Q: What is the target, and where does the binder sit on it?

A: The target is the damage-inducible protein DinB from Gammaproteobacteria. A 68-residue helical minibinder lies across a site made of target helices, neighboring strands and the loops beside them.

Q: This is the target sequence: MSPVQHYLLFAEYNQRMNGQLYQTIEPLSTETINQDRGLFFQSILGTLNHLLVGDLIWLRRFGHFSERYVSLASLVSWPVPTSLSDILYRDFSELKQARESLDRLIVEWLTNEVYSEDFIHKLVYANTAGVVSERNFGALISHLFNHQTHHRGQLSTVLSQLGVDVGTTDFLLEIPDDRI

And this is the starting binder: SDEEREMLIFQILYLAEQLGLIPFGYDAYQAAYEILKTMSIDELREIAEELQEMLAERRGNSDDDDFF

Modelled complex:
Amino acid sequence: MSPVQHYLLFAEYNQRMNGQLYQTIEPLSTETINQDRGLFFQSILGTLNHLLVGDLIWLRRFGHFSERYVSLASLVSWPVPTSLSDILYRDFSELKQARESLDRLIVEWLTNEVYSEDFIHKLVYANTAGVVSERNFGALISHLFNHQTHHRGQLSTVLSQLGVDVGTTDFLLEIPDDRI
Amino acid sequence: SDEEREMLIFQILYLAEQLGLIPFGYDAYQAAYEILKTMSIDELREIAEELQEMLAERRGNSDDDDFF
């Protein structure tokens, strides 16, 4: 399995889990998804927006890595986050469409534009406070997916408390069975 | 220092992109970087300070941390 194929498994898992999660949340009322549930970002809606904010911040930084990443140029049409707690989409239907579109972009980008050799290089970037970091590019992609899983875990707990089953969460489903 | 100078350059690039003063994308980002490399540290400090003020007026004291 090549390095890029490994990251594609995480991107496919991320896409499936977001699809399952949003399908599960969709029948819930606007009041329920806006209710403060004690999550770090307070509500279900706040946490879903934070996951989108996190991805947009990193994907814009990744857009500076290589001129080959032409698909990431489409981020010009996306909202620019102003804080980690920003609510980019208050309407659930718009939020769902944004999540689906961004997950398709991530899969497309990794499939067509990222090469295995990219993962040994470093990305130089500044955070919102102007602190400059230089970190391994592949590890930063891992951070993006790990961050998604962390917050989805928080949401699955809250949904379970509301009596909602999010379905199968095993990453195993994305791992090919080479006996078949 | 060379570290302070680099920090100011990347800070300016971030602020300029947030304010829409440079287009999003690899080519625009690299072109701006090459221009900023030619400037003195005093010029970079003035630019960074000005852009920080512009963004603060736009956002009104939003979070500066992108960690969670």
């Amino acid at each position: 399995m090549s390095p890029v194929q490994h990251y594609l498994l995480f991107a496919e898992y991320n896409q499936r889990m977001n699809g399952q999660l949003y399908q599960t949340i969709e029948p819930l009322s606007t009041e329920t998804i806006n209710q403060d549930r004690g999550l770090f970002f307070q509500s279900i809606l706040g946490t879903l927006n934070h996951l989108l904010v996190g991805d947009l911040i990193w994907l814009r930084r990744f857009g500076h890595f290589s001129e080959r990443y032409v698909s990431l140029a489409s981020l010009v049409s996306w909202p620019v986050p102003t804080s980690l707690s920003d609510i980019l989409y208050r309407d659930f239907s718009e939020l769902k469409q944004a999540r689906e579109s961004l997950d398709r972009l991530i899969v497309e980008w990794l499939t067509n534009e990222v090469y295995s050799e990219d993962f040994i290089h470093k990305l130089v970037y500044a955070n919102t406070a102007g602190v400059v970091s230089e970190r391994n590019f592949g590890a930063l992609i891992s951070h993006l997916f790990n961050h998604q899983t962390h917050h989805r875990g928080q949401l699955s707990t809250v949904l379970s408390q509301l009596g909602v089953d999010v379905g199968t969460t095993d990453f195993l489903l994305e791992i090919p069975d080479d006996r078949i | 220092s060379d570290e302070e100078r680099e920090m100011l350059i990347f800070q300016i690039l971030y602020l300029a992109e947030q304010l829409g003063l440079i287009p999003f994308g690899y080519d625009a980002y690299q072109a701006a970087y090459e221009i900023l490399k030619t400037m003195s540290i005093d010029e970079l400090r003035e630019i960074a300070e000005e852009l920080q003020e512009m963004l603060a007026e736009r956002r009104g004291n939003s979070d500066d941390d992108d960690f969670f």

How do they meet?

A: Every structure and outcome here is computed, with no experiment behind it. On the binder's first helix, M7, F10, Q11 and Y14 rest on the target's stretch from V124 to V132, and E17 hydrogen-bonds to target H64. Binder F24, Y26 and Y29 cover the region around that histidine. The binder ends in an acidic tail tipped with phenylalanines. Each variant is compared with the baseline, the best design so far.

Q: What happens with E17->D in the first helix and Y29->A in the second?

A: Computed binding goes down, so neither is kept. Both original residues touch target H64, and the variant has no reliably predicted pose. Shorter side chains may lose hold of the histidine, but the two effects cannot be separated here.

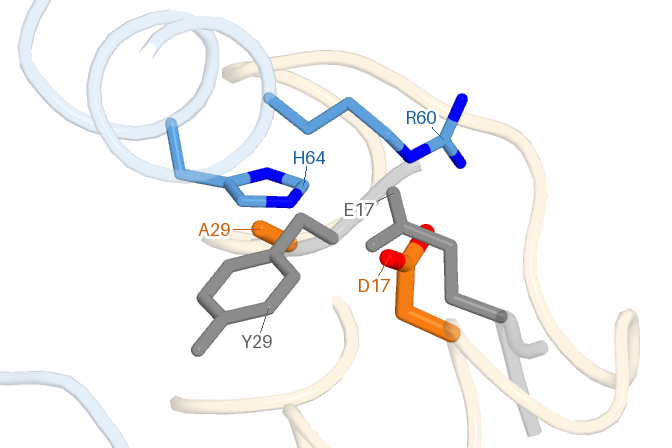
E17->D and Y29->A near target R60 and H64, with old side chains in gray, new ones in orange and target residues in blue. The close-ups each come from a single predicted structure, whose polar contacts are dashed; the text counts only contacts that most of the models share.

Q: How about G25->I, in the loop between those helices, with Y29->Q?

A: This ranks lower, and the baseline stays. Binder G25 grazes target H64 and Y29 leans on it, but the model cannot place the variant with confidence. Isoleucine might crowd or stiffen the loop, though either mutation could be responsible.

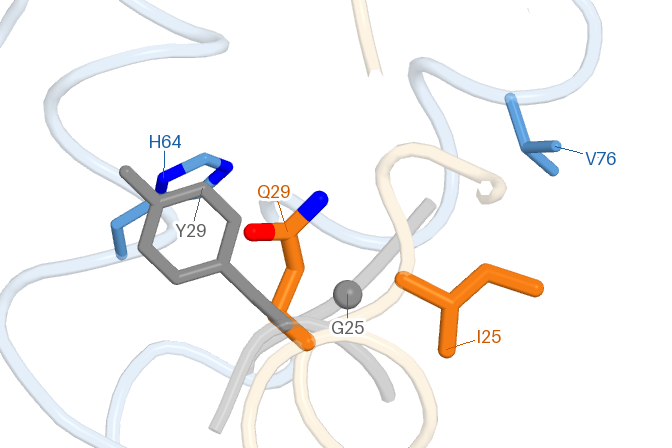
Y29->Q and G25->I beside target H64 and V76.

Q: And Y29->A paired with R59->N, where the tail begins?

A: The ranking is about the same, and the pair is not adopted. A29 only brushes target H64, and N59 loses arginine's hydrogen bonds to the backbone of target P81 and T82. Other contacts rearrange, with binder Q11 gaining a bond to the backbone of target G130. Neither original side chain appears essential.

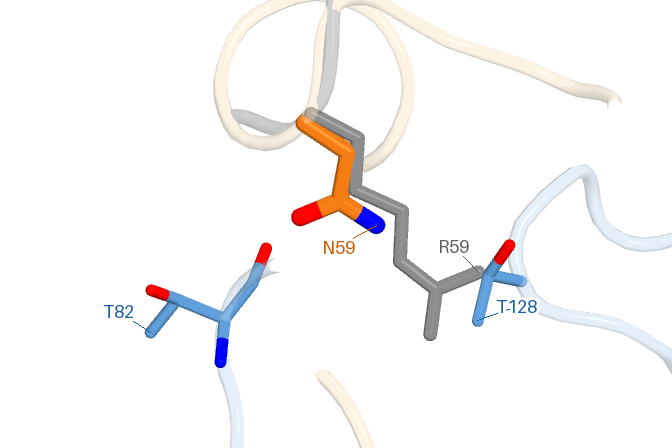
R59->N near target T82 and T128, with the old binder laid onto the new pose.

Q: What about the loop mutation F24->W together with Y29->Q?

A: Computed binding holds roughly level, leaving the baseline in place. Tryptophan keeps phenylalanine's contacts with target R60, A73 and L75, adds H64, L72 and V76, and hydrogen-bonds to the R60 backbone. Q29 still lies against target H64. With gains and losses elsewhere, the wider footprint brings no net benefit.

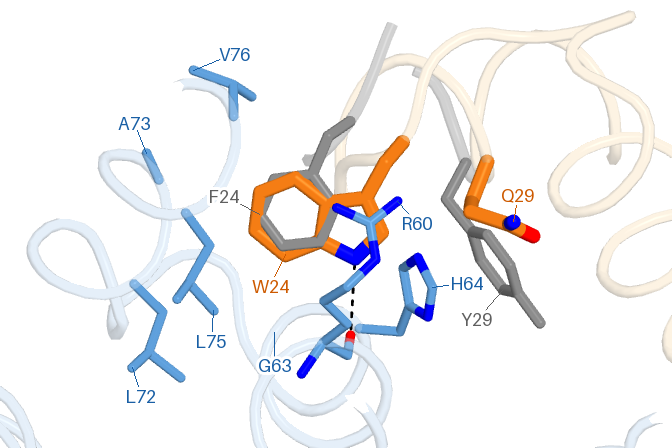
F24->W and Y29->Q among target R60, H64, L72, A73, L75 and V76.

Q: What does R59->K do alone?

A: The variant is about as likely to bind, by the model, and is set aside. Lysine keeps the charge but gives up the bonds to target P81 and T82, which suggests they contribute little.

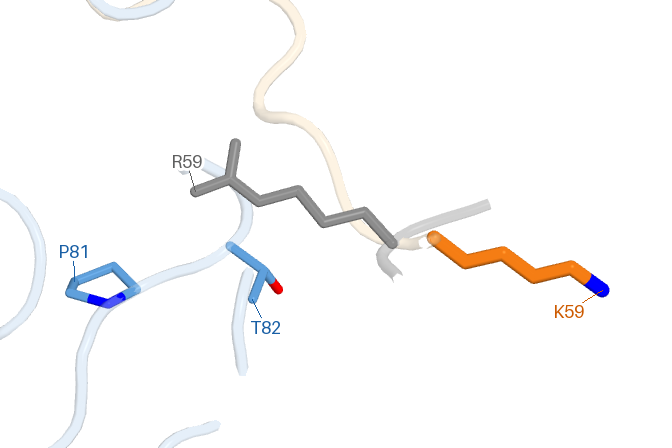
R59->K beside target P81 and T82.

Q: And E17->H with D63->H in the tail?

A: Computed binding falls sharply, and both are discarded. In the baseline, E17 bonds to target H64 while D63 only skims target L84 and T128. The variant has no dependable pose. Losing the glutamate is a plausible cause, but it is not isolated.

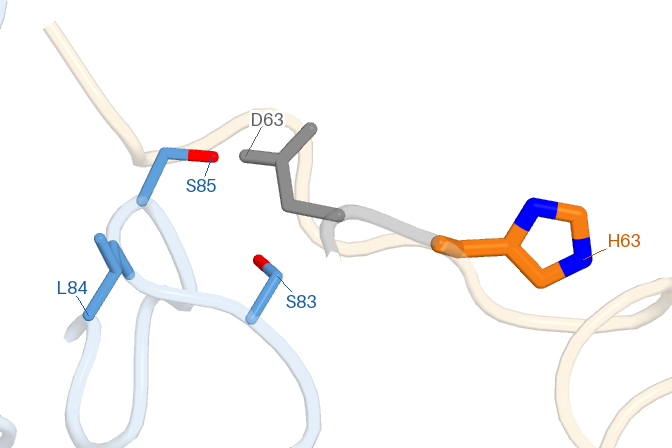
D63->H near target S83, L84 and S85, with the variant laid onto the earlier design's pose.

Q: How does D66->A, also in the tail, fare?

A: It ranks higher and becomes the baseline. D66 lightly touches target L84 and N127, whereas alanine has no lasting contact, and binder R59 loses its bond to target P81. These contacts do not explain the gain. Thinning a dense run of negative charge might help.

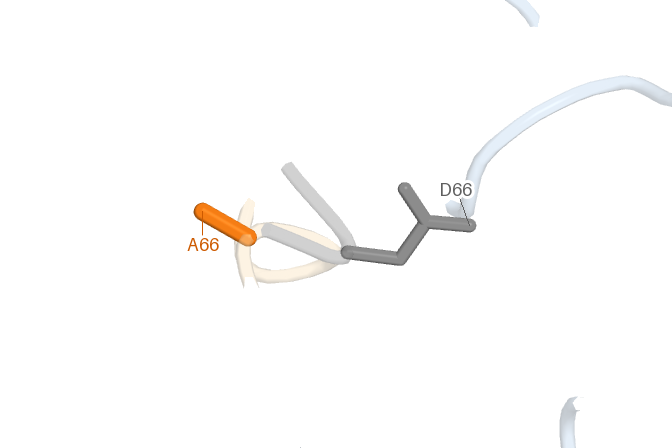
D66->A, with the old binder laid onto the new pose and no target residue close enough to draw.

Q: What about E17->D by itself?

A: Computed binding goes down, so glutamate stays. In this baseline, E17 forms a salt bridge with target R60 as well as its hydrogen bond to H64. Aspartate keeps only the bridge, and contacts shift along the first helix. Being one carbon shorter, it probably cannot reach both partners.

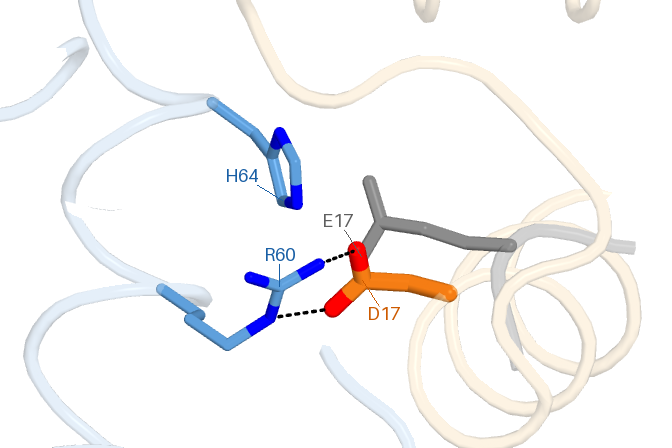
E17->D beside target R60 and H64.

Q: What comes of Y14->N in the first helix with Y26->L in the second?

A: The variant is far less likely to bind, by the model, and is dropped. Y14 lies on target A126 and T128 and bonds to the T128 backbone, while Y26 covers target H64 through E67. Without these rings no trustworthy pose emerges, perhaps because both sides of the site lose packing at once.

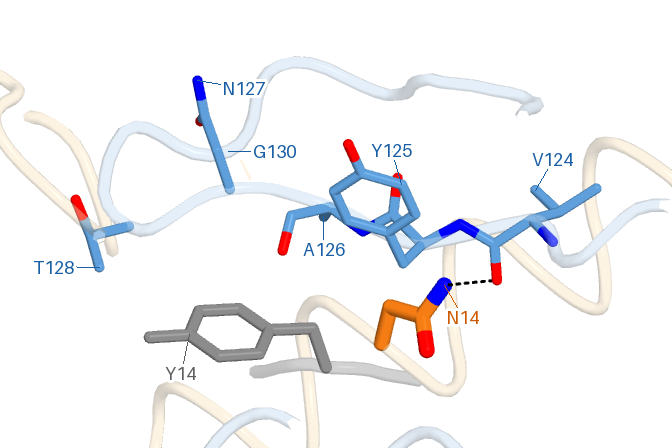
Y14->N near target V124 through T128 and G130.

Q: And F68->A, at the tip of the tail?

A: It ranks lower, so phenylalanine remains. In this baseline F68 has just a glancing contact with target H147, and alanine has no stable one. Binder D65 also loses its backbone hydrogen bond to target T128, so the ring may help position the tail.

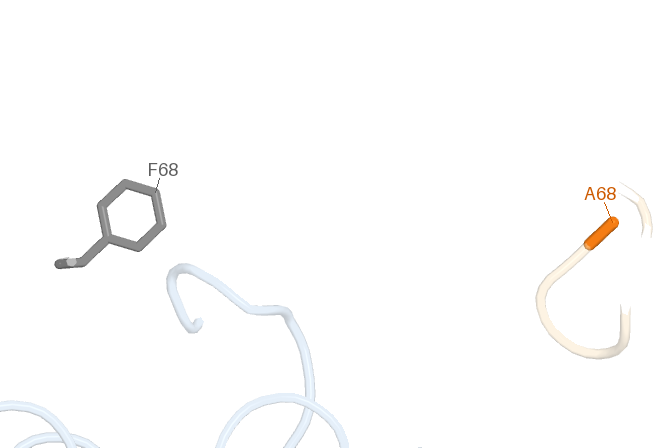
F68->A, with the old binder laid onto the new pose and no target residue near enough to show.

Q: What does Y14->Q do?

A: Computed binding drops, and tyrosine is retained. Glutamine still touches target A126 but loses both the packing and the backbone bond at T128. A flexible polar chain seems a poor substitute for a broad ring.

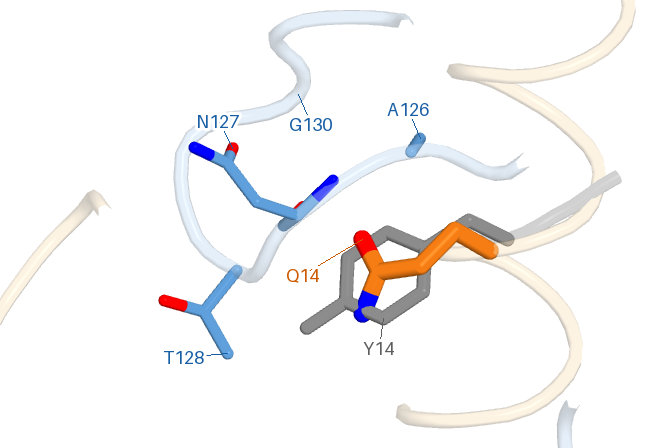
Y14->Q beside target A126, N127, T128 and G130.

Q: How about F10->Y in the first helix with F67->W in the tail?

A: The ranking hardly moves, and neither is carried forward. Y10 sits on target V124 and V132, as phenylalanine does. W67 trades faint contacts with target W58, L84, H143 and H147 for packing against F40. Both aromatic swaps appear tolerated.

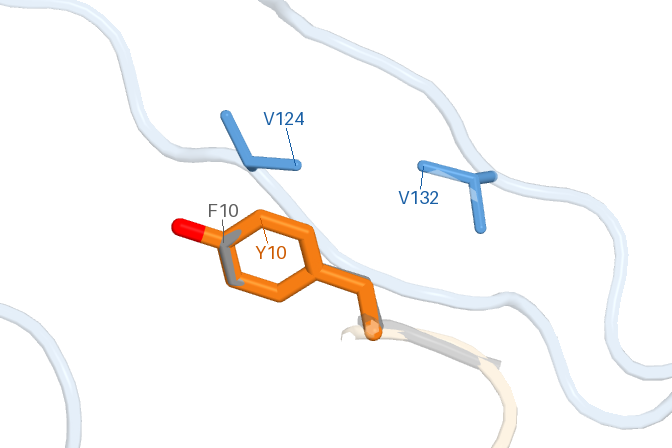
F10->Y against target V124 and V132.

Q: What happens when F24->Y is combined with R59->N?

A: Computed binding goes up, and both enter the baseline. Y24 keeps contact with target R60, L75 and V76, exchanges A73 for H64, and hydrogen-bonds to the L72 backbone. N59 leaves target T82 and only grazes T128, to which binder Y14 and D65 lose their bonds. Tyrosine's hydroxyl could explain the gain, but the credit belongs to the pair.

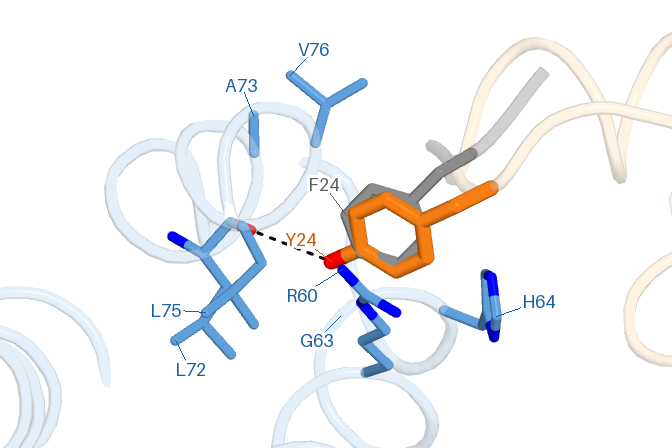
F24->Y among target R60, G63, H64, L72, A73, L75 and V76.

Q: And Q18->Y, in the first helix?

A: This variant is more likely to bind, by the model, and takes over as the baseline. Glutamine's bond to the backbone of target N127 gives way to ring packing on V80 and T128. The pose shifts: binder F68 now meets target I57 and S83 and makes a backbone bond with T128, while binder Q11 loses its bond to target G130. The benefit may come from the ring, the new seating or both.

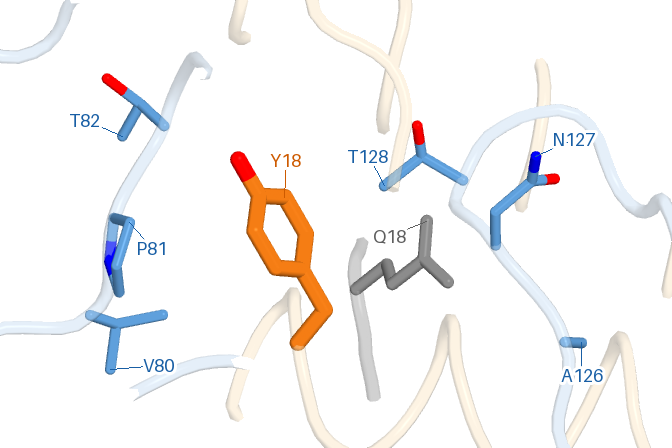
Q18->Y near target V80 through T82 and A126 through T128.

Q: What about E6->R with F10->Y, on that same helix?

A: The pair ranks higher and is kept. E6 has no regular partner, whereas arginine forms a salt bridge with target E134. Y10 stays on target V124 but leaves V132, which binder Q11 picks up as the pose moves. Since F10->Y appears earlier in a neutral pair, the charge reversal is the likelier contributor, though it is not isolated.

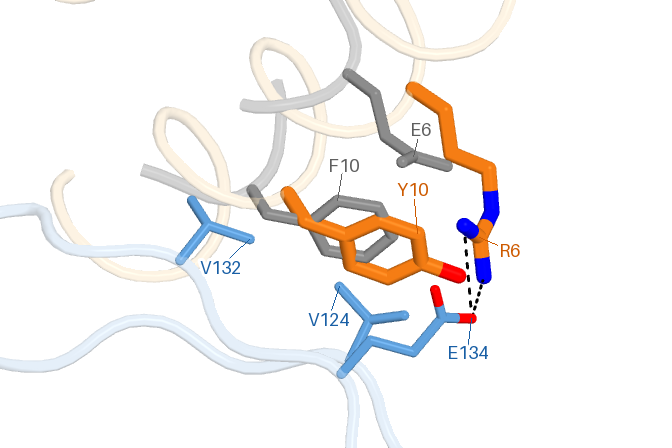
F10->Y and E6->R beside target V124, V132 and E134.

Q: How does Y14->V turn out?

A: Computed binding goes down steeply, and the baseline stands. Y14 now nestles against target R61, H64, Y125 and A126 and hydrogen-bonds to H64. Valine reaches only A126, and binder Y24 loses some packing too. Tyrosine apparently spans the target's helix and strand as a short branched chain cannot.

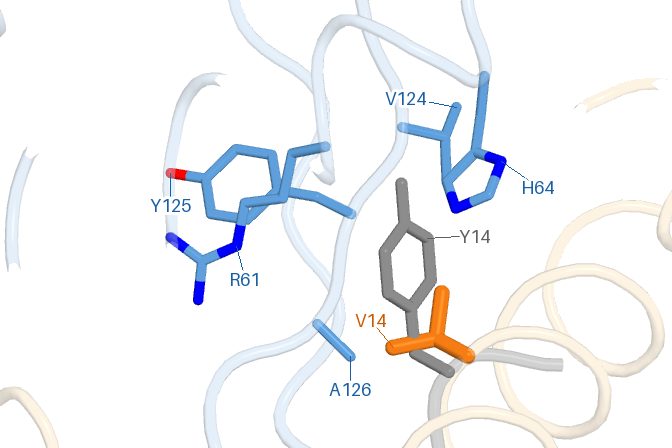
Y14->V among target R61, H64, V124, Y125 and A126.

Q: And R6->M together with E17->D?

A: It ranks far lower, so neither is retained. The baseline links R6 to target E134 and E17 to target R60 and H64, while the variant's pose is too uncertain to read. Removing one charge and shortening the reach of another may loosen separate anchors together.

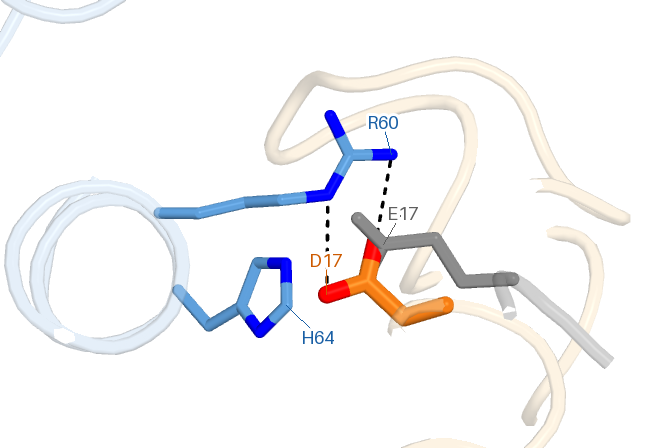
E17->D with target R60 and H64.

Q: What does R6->D do?

A: By the model, the variant is less likely to bind, and arginine stays. The salt bridge to target E134 disappears, and aspartate finds no steady partner. Binder Q11 also loses its bond to target G130 and its contact with V132. This fits a preference for positive charge facing the target's glutamate.

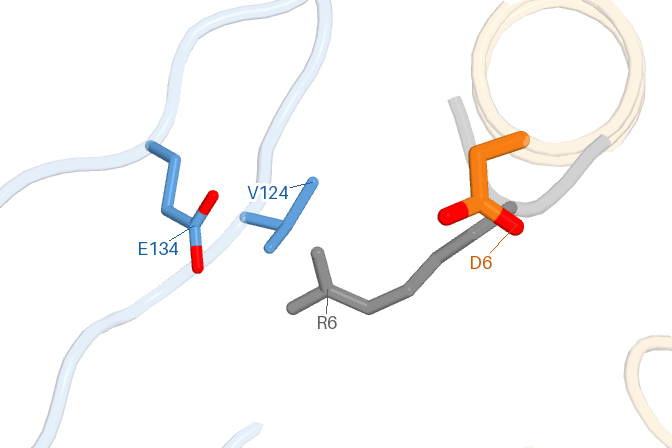
R6->D near target V124 and E134.

Q: Which design is best overall?

A: The one carrying E6->R, F10->Y, Q18->Y, F24->Y, R59->N and D66->A. It ranks far higher than the start, and its interface is predicted with confidence.

Its sequence is: SDEERRMLIYQILYLAEYLGLIPYGYDAYQAAYEILKTMSIDELREIAEELQEMLAERNGNSDDDAFF

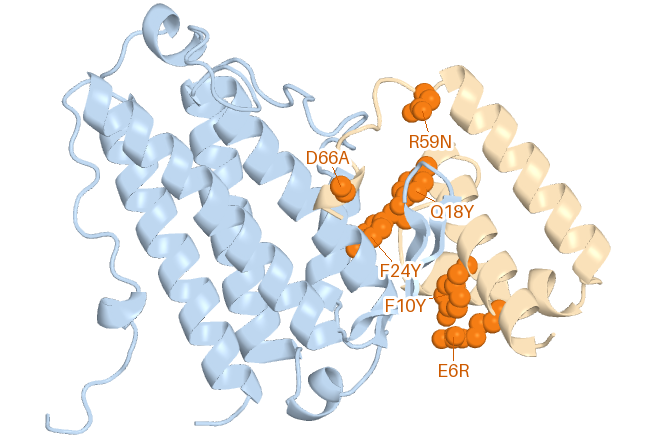
The whole final complex, with the target in pale blue, the binder in pale orange and side chains that differ from the start as orange spheres.

Q: So what does this target want from a binder?

A: The predictions favor surrounding target H64 with aromatic rings and hydrogen bonds. Binder position 14 does best with tyrosine, bridging helix and strand, and position 17 with glutamate, long enough to reach target R60 and H64. Y24 combines packing with a bond to the target backbone, and G25 and Y26 lie alongside, though evidence for these three comes only from paired mutations.

Along the target's strands and their loop, the model favors tyrosine at binder position 18 and a positive side chain at 6, facing target E134. Position 10 appears to accept phenylalanine or tyrosine, and positions 29 and 59 seem permissive. The tail does better with alanine than aspartate at 66, and with its ring kept at 68.

The changes to avoid, as predicted, are smaller nonaromatic residues at 14, a shortened acid at 17 and negative charge at 6. Added bulk alone, as in the tryptophan variants, does not ensure higher computed binding.